# Design review: a nanobody against a HicA family toxin

The target was an addiction module toxin of the HicA family, from Actinomycetes.

Target sequence: MVSEEPTRSIIKRLKHASFTPTDAKGSHTKWTHRSGVSVTIPDGHRVISPGVVRQVNNAIEQSQRNQ

Starting nanobody (VHH), numbered sequentially along the chain: EVQLVESGGGLVQPGGSLRLSCAASGFTVSDYIMSWVRQAPGKGLEWIGRIKIYGITFYNPSLKSLVTISRDNSKNTLYLQMNSLRAEDTATYYCARDRTRDGYGLPGDLGALGYWGQGTTVTVSS

Predicted structure:
């Protein structure tokens, strides 16, 4: 089970895992790893919901496995 | 009342640099997506770029090497740094705030911008 996480923390984790941001619709930002893995973050919110946090965790894990 | 006031425009030589300021009141700049837009004489509006709530910046690809957007949250002020200026960069420069906090426009969608400053004019000339 994952808890909600501050948006600033999610951004730090994605940067640390070598994801790079591209602009998206509205307050969304798409983060892509060179492996082709990506995740989109609703960065207009101050906290990220558990469902999206799980997606981030999975994306980071997948990016590390597919090297 | 939401207000945006641009300043720092003026005459600059080709190859020069200039930093524009956008002082905001009536809202906190770090709570909204903020954009810079310009309009050259006799031309349409051209989106320059935007800064997202957590400080990540995105730029019009044609201008990316020439501009840098930043903000100072303690002064509630947005900045546009312009370098290596050319005559074609002569324009009125506007700062603008996204209409809503959540936003819904595509990158570069000027229709999503609900509040605009009056602009500051930059002239690049010998």
């Amino acid at each position: 089970m994952v808890s909600e996480e501050p948006t600033r923390s999610i951004i730090k984790r994605l940067k640390h895992a070598s994801f790079t941001p591209t602009d998206a619709k509205g307050s969304h930002t798409k983060w892509t790893h060179r492996s082709g893995v990506s995740v989109t973050i609703p960065d207009g919110h101050r906290v990220i919901s558990p469902g999206v946090v799980r997606q981030v965790n999975n994306a980071i894990e997948q990016s590390q496995r597919n090297q | 009342e939401v207000q945006l006031v641009e300043s720092g425009g003026g005459l600059v030589q080709p190859g020069g640099s200039l930093r524009l300021s956008c002082a905001a009141s009536g809202f906190t700049v770090s709570d909204y997506i903020m954009s810079w837009v310009r309009q050259a004489p006799g031309k349409g509006l051209e989106w320059i770029g935007r800064i997202k709530i957590y400080g990540i910046t995105f730029y019009n690809p044609s201008l990316k090497s020439l501009v840098t957007i930043s903000r100072d949250n303690s002064k509630n002020t947005l900045y546009l740094q312009m370098n290596s200026l050319r005559a074609e960069d002569t324009a009125t420069y506007y700062c603008a705030r996204d209409r809503t906090r959540d936003g819904y426009g595509l990158p570069g969608d000027l229709g999503a911008l609900g509040y605009w400053g009056q602009g500051t004019t930059v002239t690049v000339s010998s």

All structures here were predicted, and each reported effect came from a computed assessment of the interface, not from a measurement.

## Step 1: L106D

In the binder's CDR3, L106 rested against target K25 and was replaced with aspartate. The modelled interface deteriorated, and the starting design remained the current lead. No reliable pose emerged. A carboxylate can pair with lysine, but here it apparently did not make up for leucine's nonpolar contact.

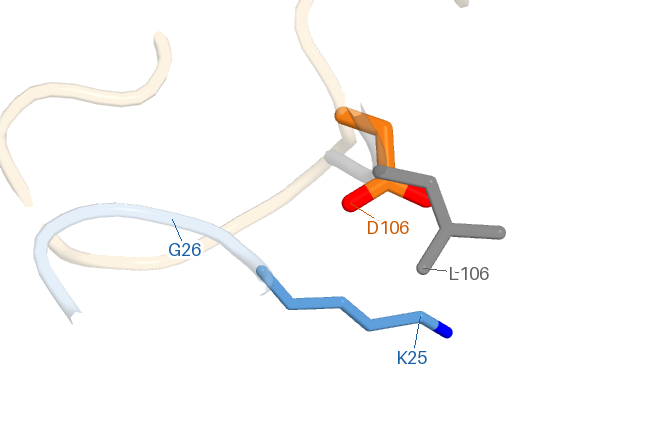
L106D beside target K25 and G26, with the old side chain in gray, the new one in orange and target residues in blue. These views use one predicted model apiece and draw its polar contacts as dashes; a bond that most other predictions lack is treated as absent in the text.

## Step 2: P107A

Alanine replaced the neighbouring CDR3 residue, P107, which lay against target D23 and A24. The predicted effect was negative, so proline stayed. The variant could not be placed with confidence. Proline's ring may have supplied both a contact surface and a restraint on the loop.

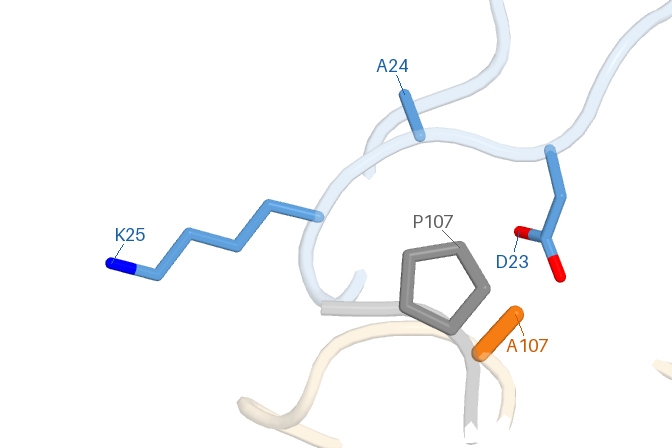
P107A with target D23, A24 and K25.

## Step 3: F58M

Binder F58, in CDR2, covered the target strand residues P21, T22 and D23 and was changed to methionine. The modelled interface deteriorated sharply, and the substitution was dropped. With no trustworthy pose, the cause could only be inferred: methionine is also hydrophobic, but may have lacked the phenyl ring's particular fit to this strand.

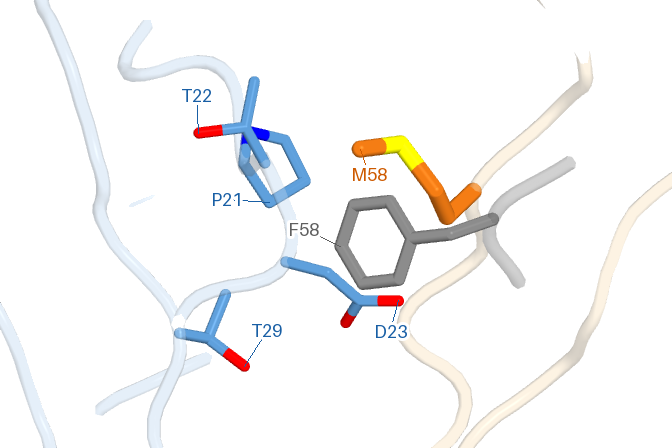
F58M with target P21, T22, D23 and T29.

## Step 4: D31W

Tryptophan replaced D31 in CDR1, which formed a salt bridge with target R46. The predicted effect was neutral, and the current lead was unchanged. W31 found no steady partner, while binder I33 gained contact with target G26. The salt bridge appeared dispensable, as exposed charge pairs often are.

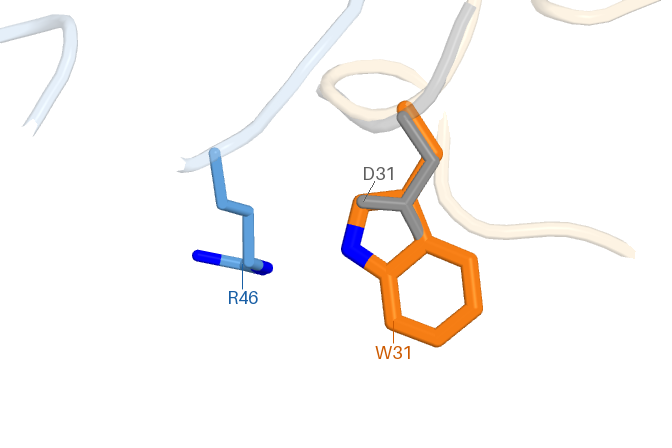
D31W with target R46.

## Step 5: K52Y

K52 in CDR2 formed a salt bridge with target D23 and hydrogen bonds to the backbone of target G26 and H28. It was changed to tyrosine. The predicted effect was strongly negative, and lysine was retained. No dependable pose resulted, probably because a neutral ring could not replace an ammonium group serving several oxygen atoms at once.

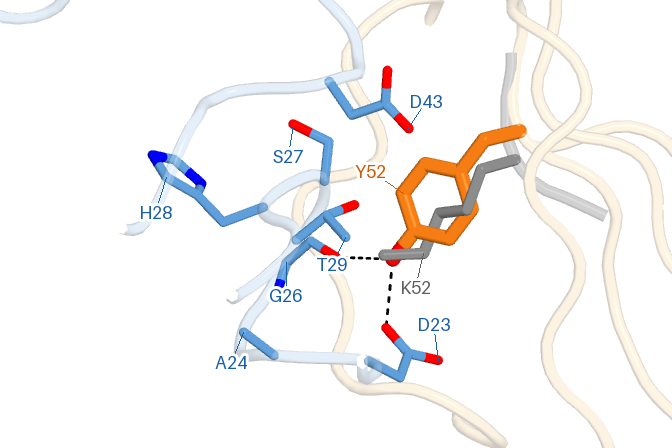
K52Y with target D23, A24, G26, S27, H28, T29 and D43.

## Step 6: F58S

Serine took the place of binder F58, removing the ring that lay on target P21, T22 and D23. The modelled interface deteriorated, so phenylalanine stayed. S58 touched target D23 and hydrogen-bonded to it, but no longer reached the other two residues.

Nearby, binder R50 took over from K52 in bonding to the backbone of target G26, while K52 gained packing against target D23 and a salt bridge with target D43. These mostly polar gains apparently did not repay the lost coverage of the strand.

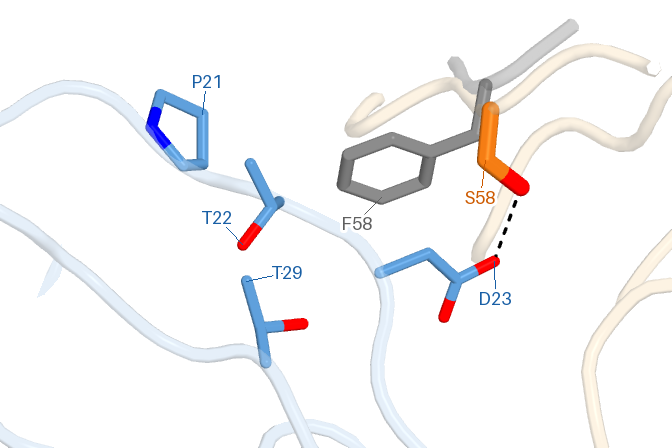
F58S with target P21, T22, D23 and T29.

## Step 7: R50V

Valine replaced R50 in CDR2, which made a salt bridge with target D23 and a hydrogen bond to the backbone of target A24. A large deterioration of the modelled interface followed, and arginine was kept. The pose became uncertain. A short, nonpolar side chain can make neither interaction, which likely explained the loss.

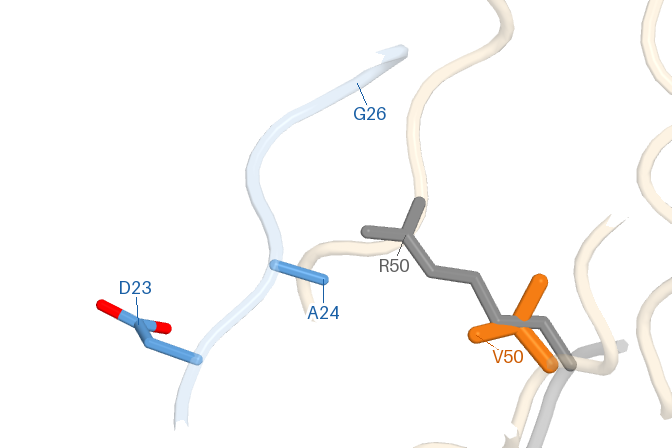
R50V with target D23, A24 and G26.

## Step 8: Y104T

Y104 in CDR3 only grazed target K25 and G26 and was changed to threonine. The modelled interface improved, and this variant became the current lead. T104 grazed the same residues, and binder I33 gained contact with target G26. That contact had also appeared in step 4 without benefit, so the contacts did not clearly explain the gain.

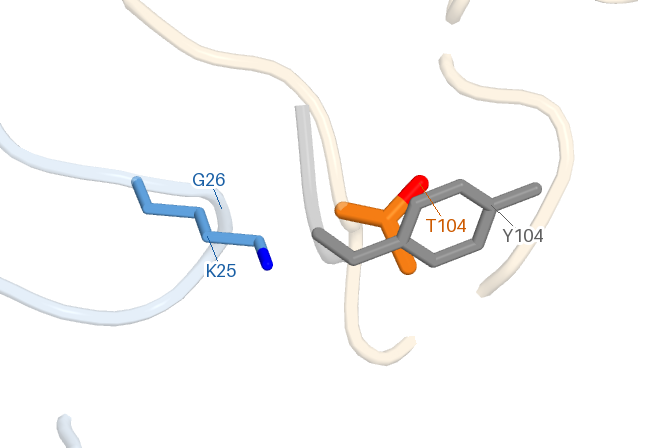
Y104T with target K25 and G26.

## Step 9: F58Y

In the current lead, binder F58 contacted target P21, T22, D23 and T29. Tyrosine added a hydroxyl to its ring. The predicted effect was strongly negative, and the substitution was discarded. Y58 still met target T22 and D23 but lost P21 and T29, suggesting that the site could not take the hydroxyl without displacing the ring.

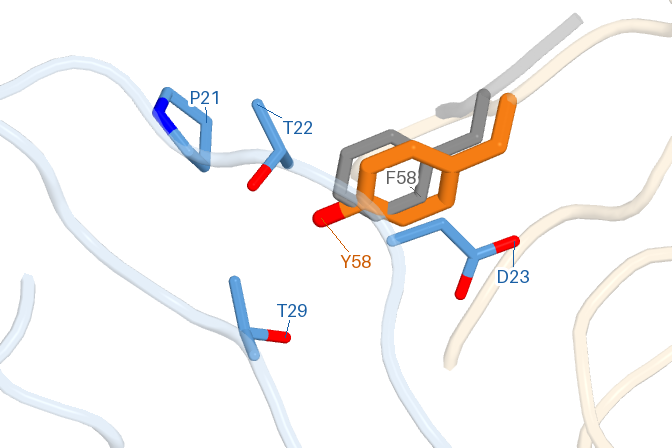
F58Y with target P21, T22, D23 and T29.

## Step 10: K52N

Asparagine replaced binder K52, which at this point paired with target D23 and bonded to the backbone of target A24, G26 and H28. The modelled interface deteriorated greatly, and lysine stayed. No convincing pose was found. Asparagine can donate hydrogen bonds but is short and neutral, so this result, together with K52Y, pointed to a need for lysine's charge and reach.

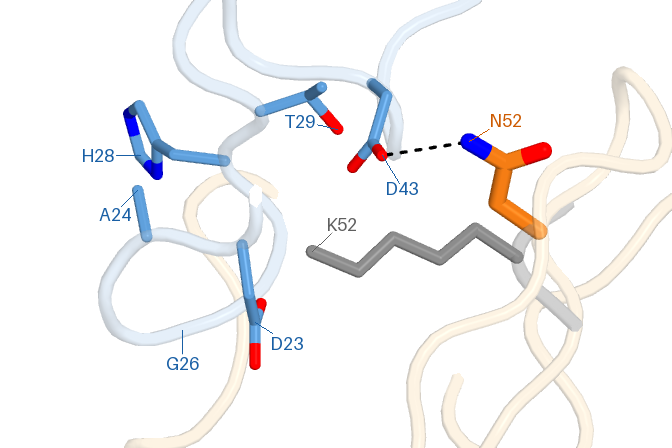
K52N with target D23, A24, G26, H28, T29 and D43.

## Step 11: D102L

D102 in CDR3 hydrogen-bonded to target S27 through its own backbone and was changed to leucine. The predicted effect was positive, and D102L joined Y104T in the current lead. The backbone bonds persisted, and L102 also settled against target G44. Leucine probably helped by adding nonpolar contact with this target loop, although removing a charge may have contributed.

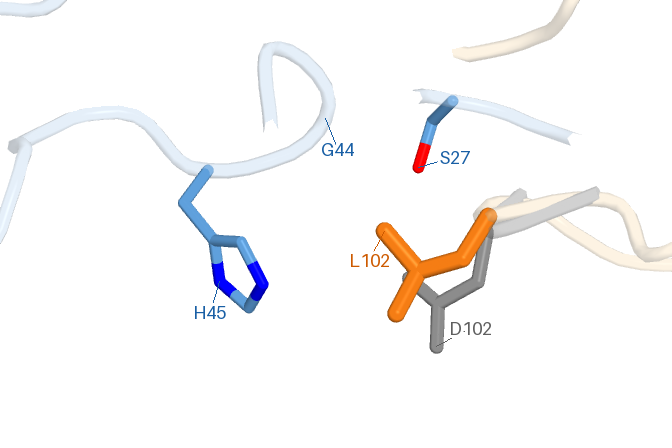
D102L with target S27, G44 and H45.

## Step 12: L106D

Binder L106, still resting on target K25, was again changed to aspartate, this time alongside T104 and L102. The modelled interface was essentially unchanged, and leucine was kept. D106 made only glancing contact with target K25. The contrast with step 1 suggested that the revised CDR3 depended less on L106, so a substitution's cost could vary with its background.

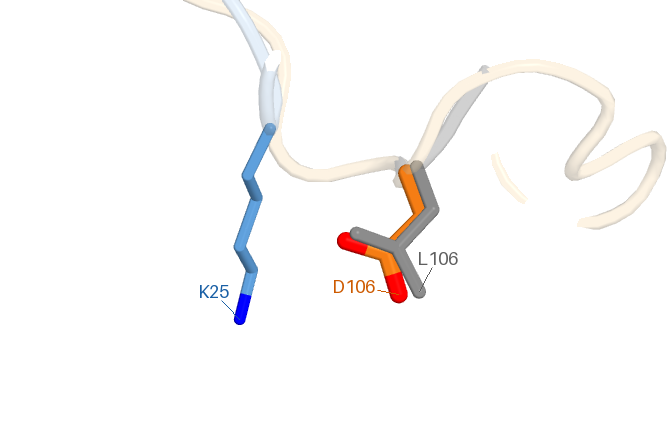
L106D with target K25.

## Step 13: F58R

Arginine replaced binder F58, which sat over target P21, T22, D23 and T29. The predicted effect was heavily negative, leaving the current lead as it was. The model gave no reliable placement. Although arginine could in principle pair with target D23, its flexible, charged side chain was probably a poor match for a site that suited a nonpolar ring.

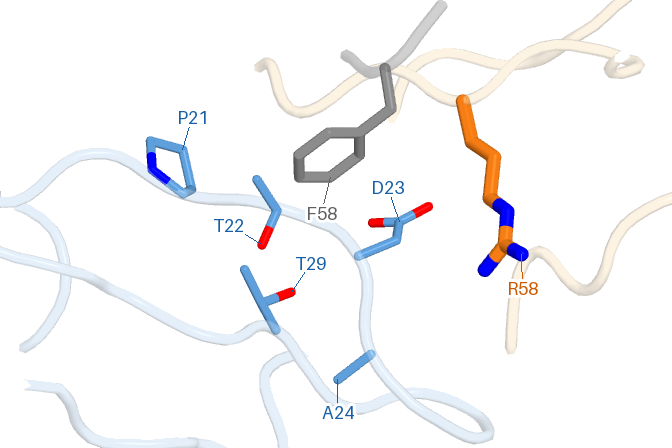
F58R with target P21, T22, D23, A24 and T29.

## Step 14: L102S

Binder L102, with its backbone bonds to target S27 and its contact with target G44, was changed to serine. The modelled interface deteriorated, so leucine remained. S102 kept the bonds but lost the G44 contact, while the backbone of binder R101 gained a hydrogen bond to target S27. As serine is also uncharged, leucine's advantage seemed to come from packing more than from charge removal.

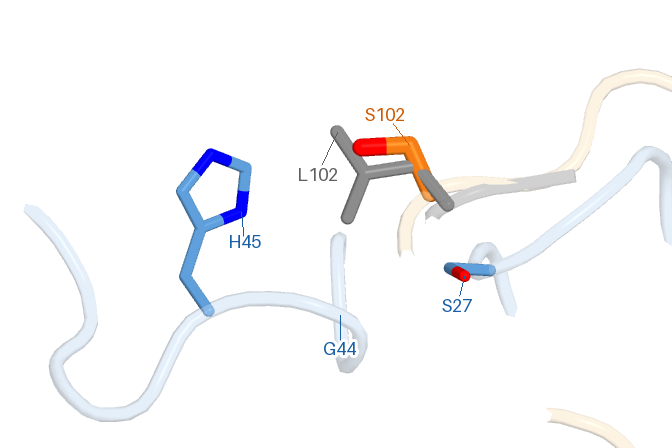
L102S with target S27, G44 and H45.

## Step 15: R50Y

Tyrosine was substituted for binder R50, the partner of target D23 and the A24 backbone. The modelled interface deteriorated severely, and arginine was retained. Y50 merely brushed target G26. Binder K52 gained interactions with target T29 and D43 but lost its bond to target A24. Binder Y54 also lost contact with target D43, and binder I56 with target I11.

Neither a small nor a large neutral residue had stood in for R50, whose charged grip may have helped position the rest of CDR2.

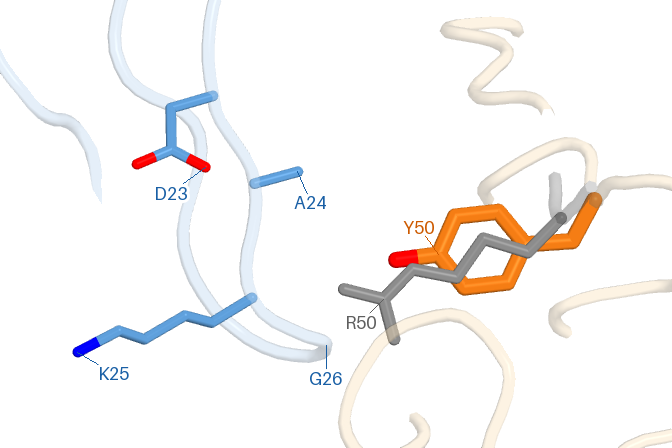
R50Y with target D23, A24, K25 and G26.

## Step 16: V29I

V29 in CDR1 had no consistent contact with the target and was enlarged to isoleucine. The predicted effect was negligible, and the substitution was not carried forward. I29 likewise made no steady contact, as might be expected of a conservative change away from the interface.

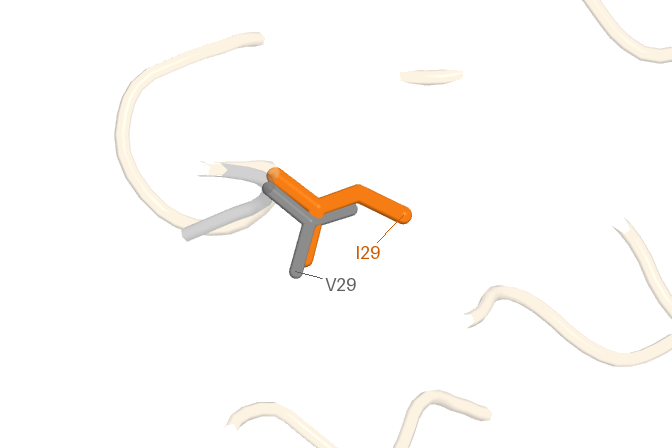
V29I, with no target residue close enough to be drawn.

## Step 17: R101K

Lysine replaced R101 in CDR3, which hydrogen-bonded to the backbone of target G44. The modelled interface held about level, and the current lead kept arginine. K101 lost that bond and only skimmed target S27. The bond therefore seemed to contribute little, though this step did not test the positive charge.

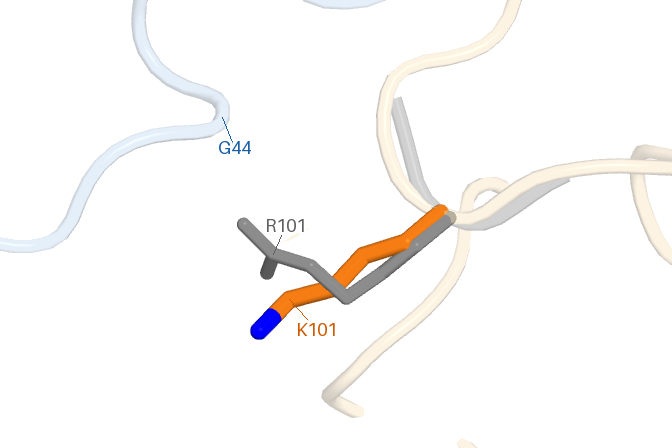
R101K with target G44.

## Step 18: T57P

T57 in CDR2, between binder I56 and F58, had no steady target contact and was changed to proline. The predicted effect was positive, and T57P entered the current lead. P57 made no steady contact either, so direct interactions did not account for the result. Proline restricts the backbone and may have steadied its two neighbours against the target.

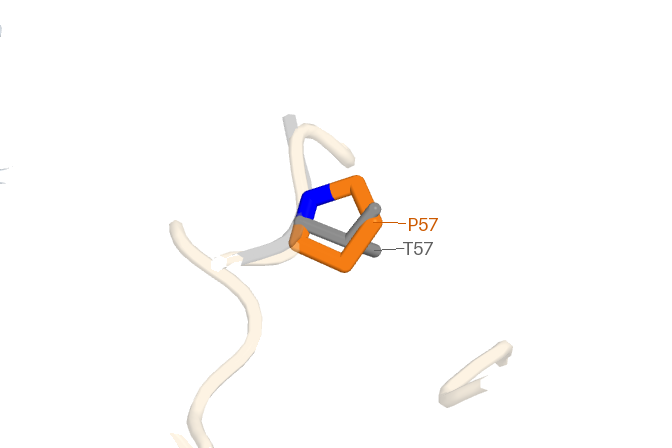
T57P, with no target residue near enough to be shown.

## Step 19: Y54P

Y54 in CDR2 lay against target T7, R8, I11 and D43 and hydrogen-bonded to the backbone of target H45. It was replaced with proline. The modelled interface improved, and the substitution was kept.

P54 retained only the contacts with target I11, on the helix, and target D43. Elsewhere, binder K52 gained contact with target S27 and a hydrogen bond to target T29, binder I53 met target G44, and binder I56 lost target P21. The compact, rigid residue may have let CDR2 seat better as a whole, despite touching less of the target itself.

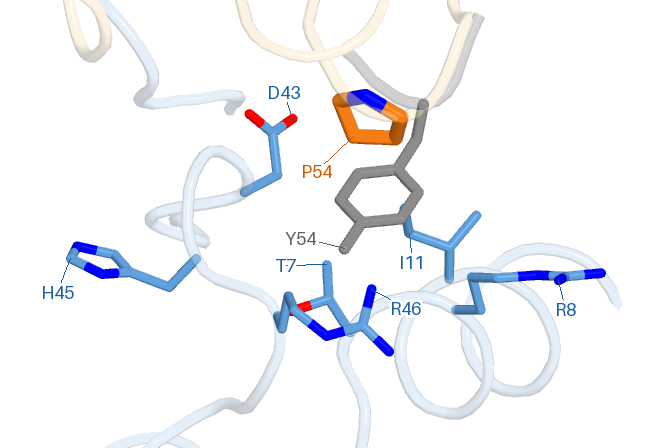
Y54P with target T7, R8, I11, D43, H45 and R46.

## The final design

The best design carried Y54P, T57P, D102L and Y104T. Its interface was modelled with confidence and was greatly improved over that of the starting design.

Final sequence: EVQLVESGGGLVQPGGSLRLSCAASGFTVSDYIMSWVRQAPGKGLEWIGRIKIPGIPFYNPSLKSLVTISRDNSKNTLYLQMNSLRAEDTATYYCARDRTRLGTGLPGDLGALGYWGQGTTVTVSS

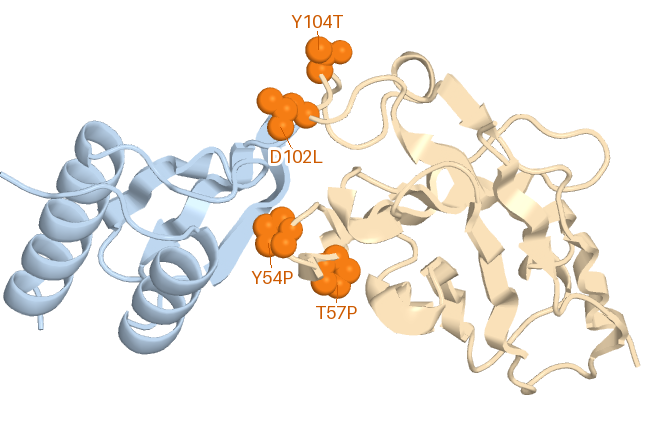
The final complex, with the target in pale blue, the binder in pale orange and the side chains that differ from the start as orange spheres.

## What this target wants from a binder

The predictions favored a CDR2 built around R50, K52 and F58. Positions 50 and 52 called for long, positively charged side chains that paired with target D23 and bonded to the nearby target backbone. Every neutral replacement tried there was very costly. Position 58 called for phenylalanine over target P21, T22, D23 and T29. Even methionine and tyrosine fared worse than serine there, so chemical similarity was a poor guide.

Around this core, the predictions favored proline at binder positions 54 and 57, possibly for loop shape. In CDR3 they favored leucine at 102, reaching target G44 while its backbone held target S27, along with threonine over tyrosine at 104 and proline over alanine at 107. Leucine was the safer choice at 106, since aspartate was tolerated only after CDR3 had changed. The substitutions tried at binder positions 29, 31 and 101 made little predicted difference.

The predictions argued most strongly against removing either positive charge beside target D23 or altering the phenyl ring of binder F58.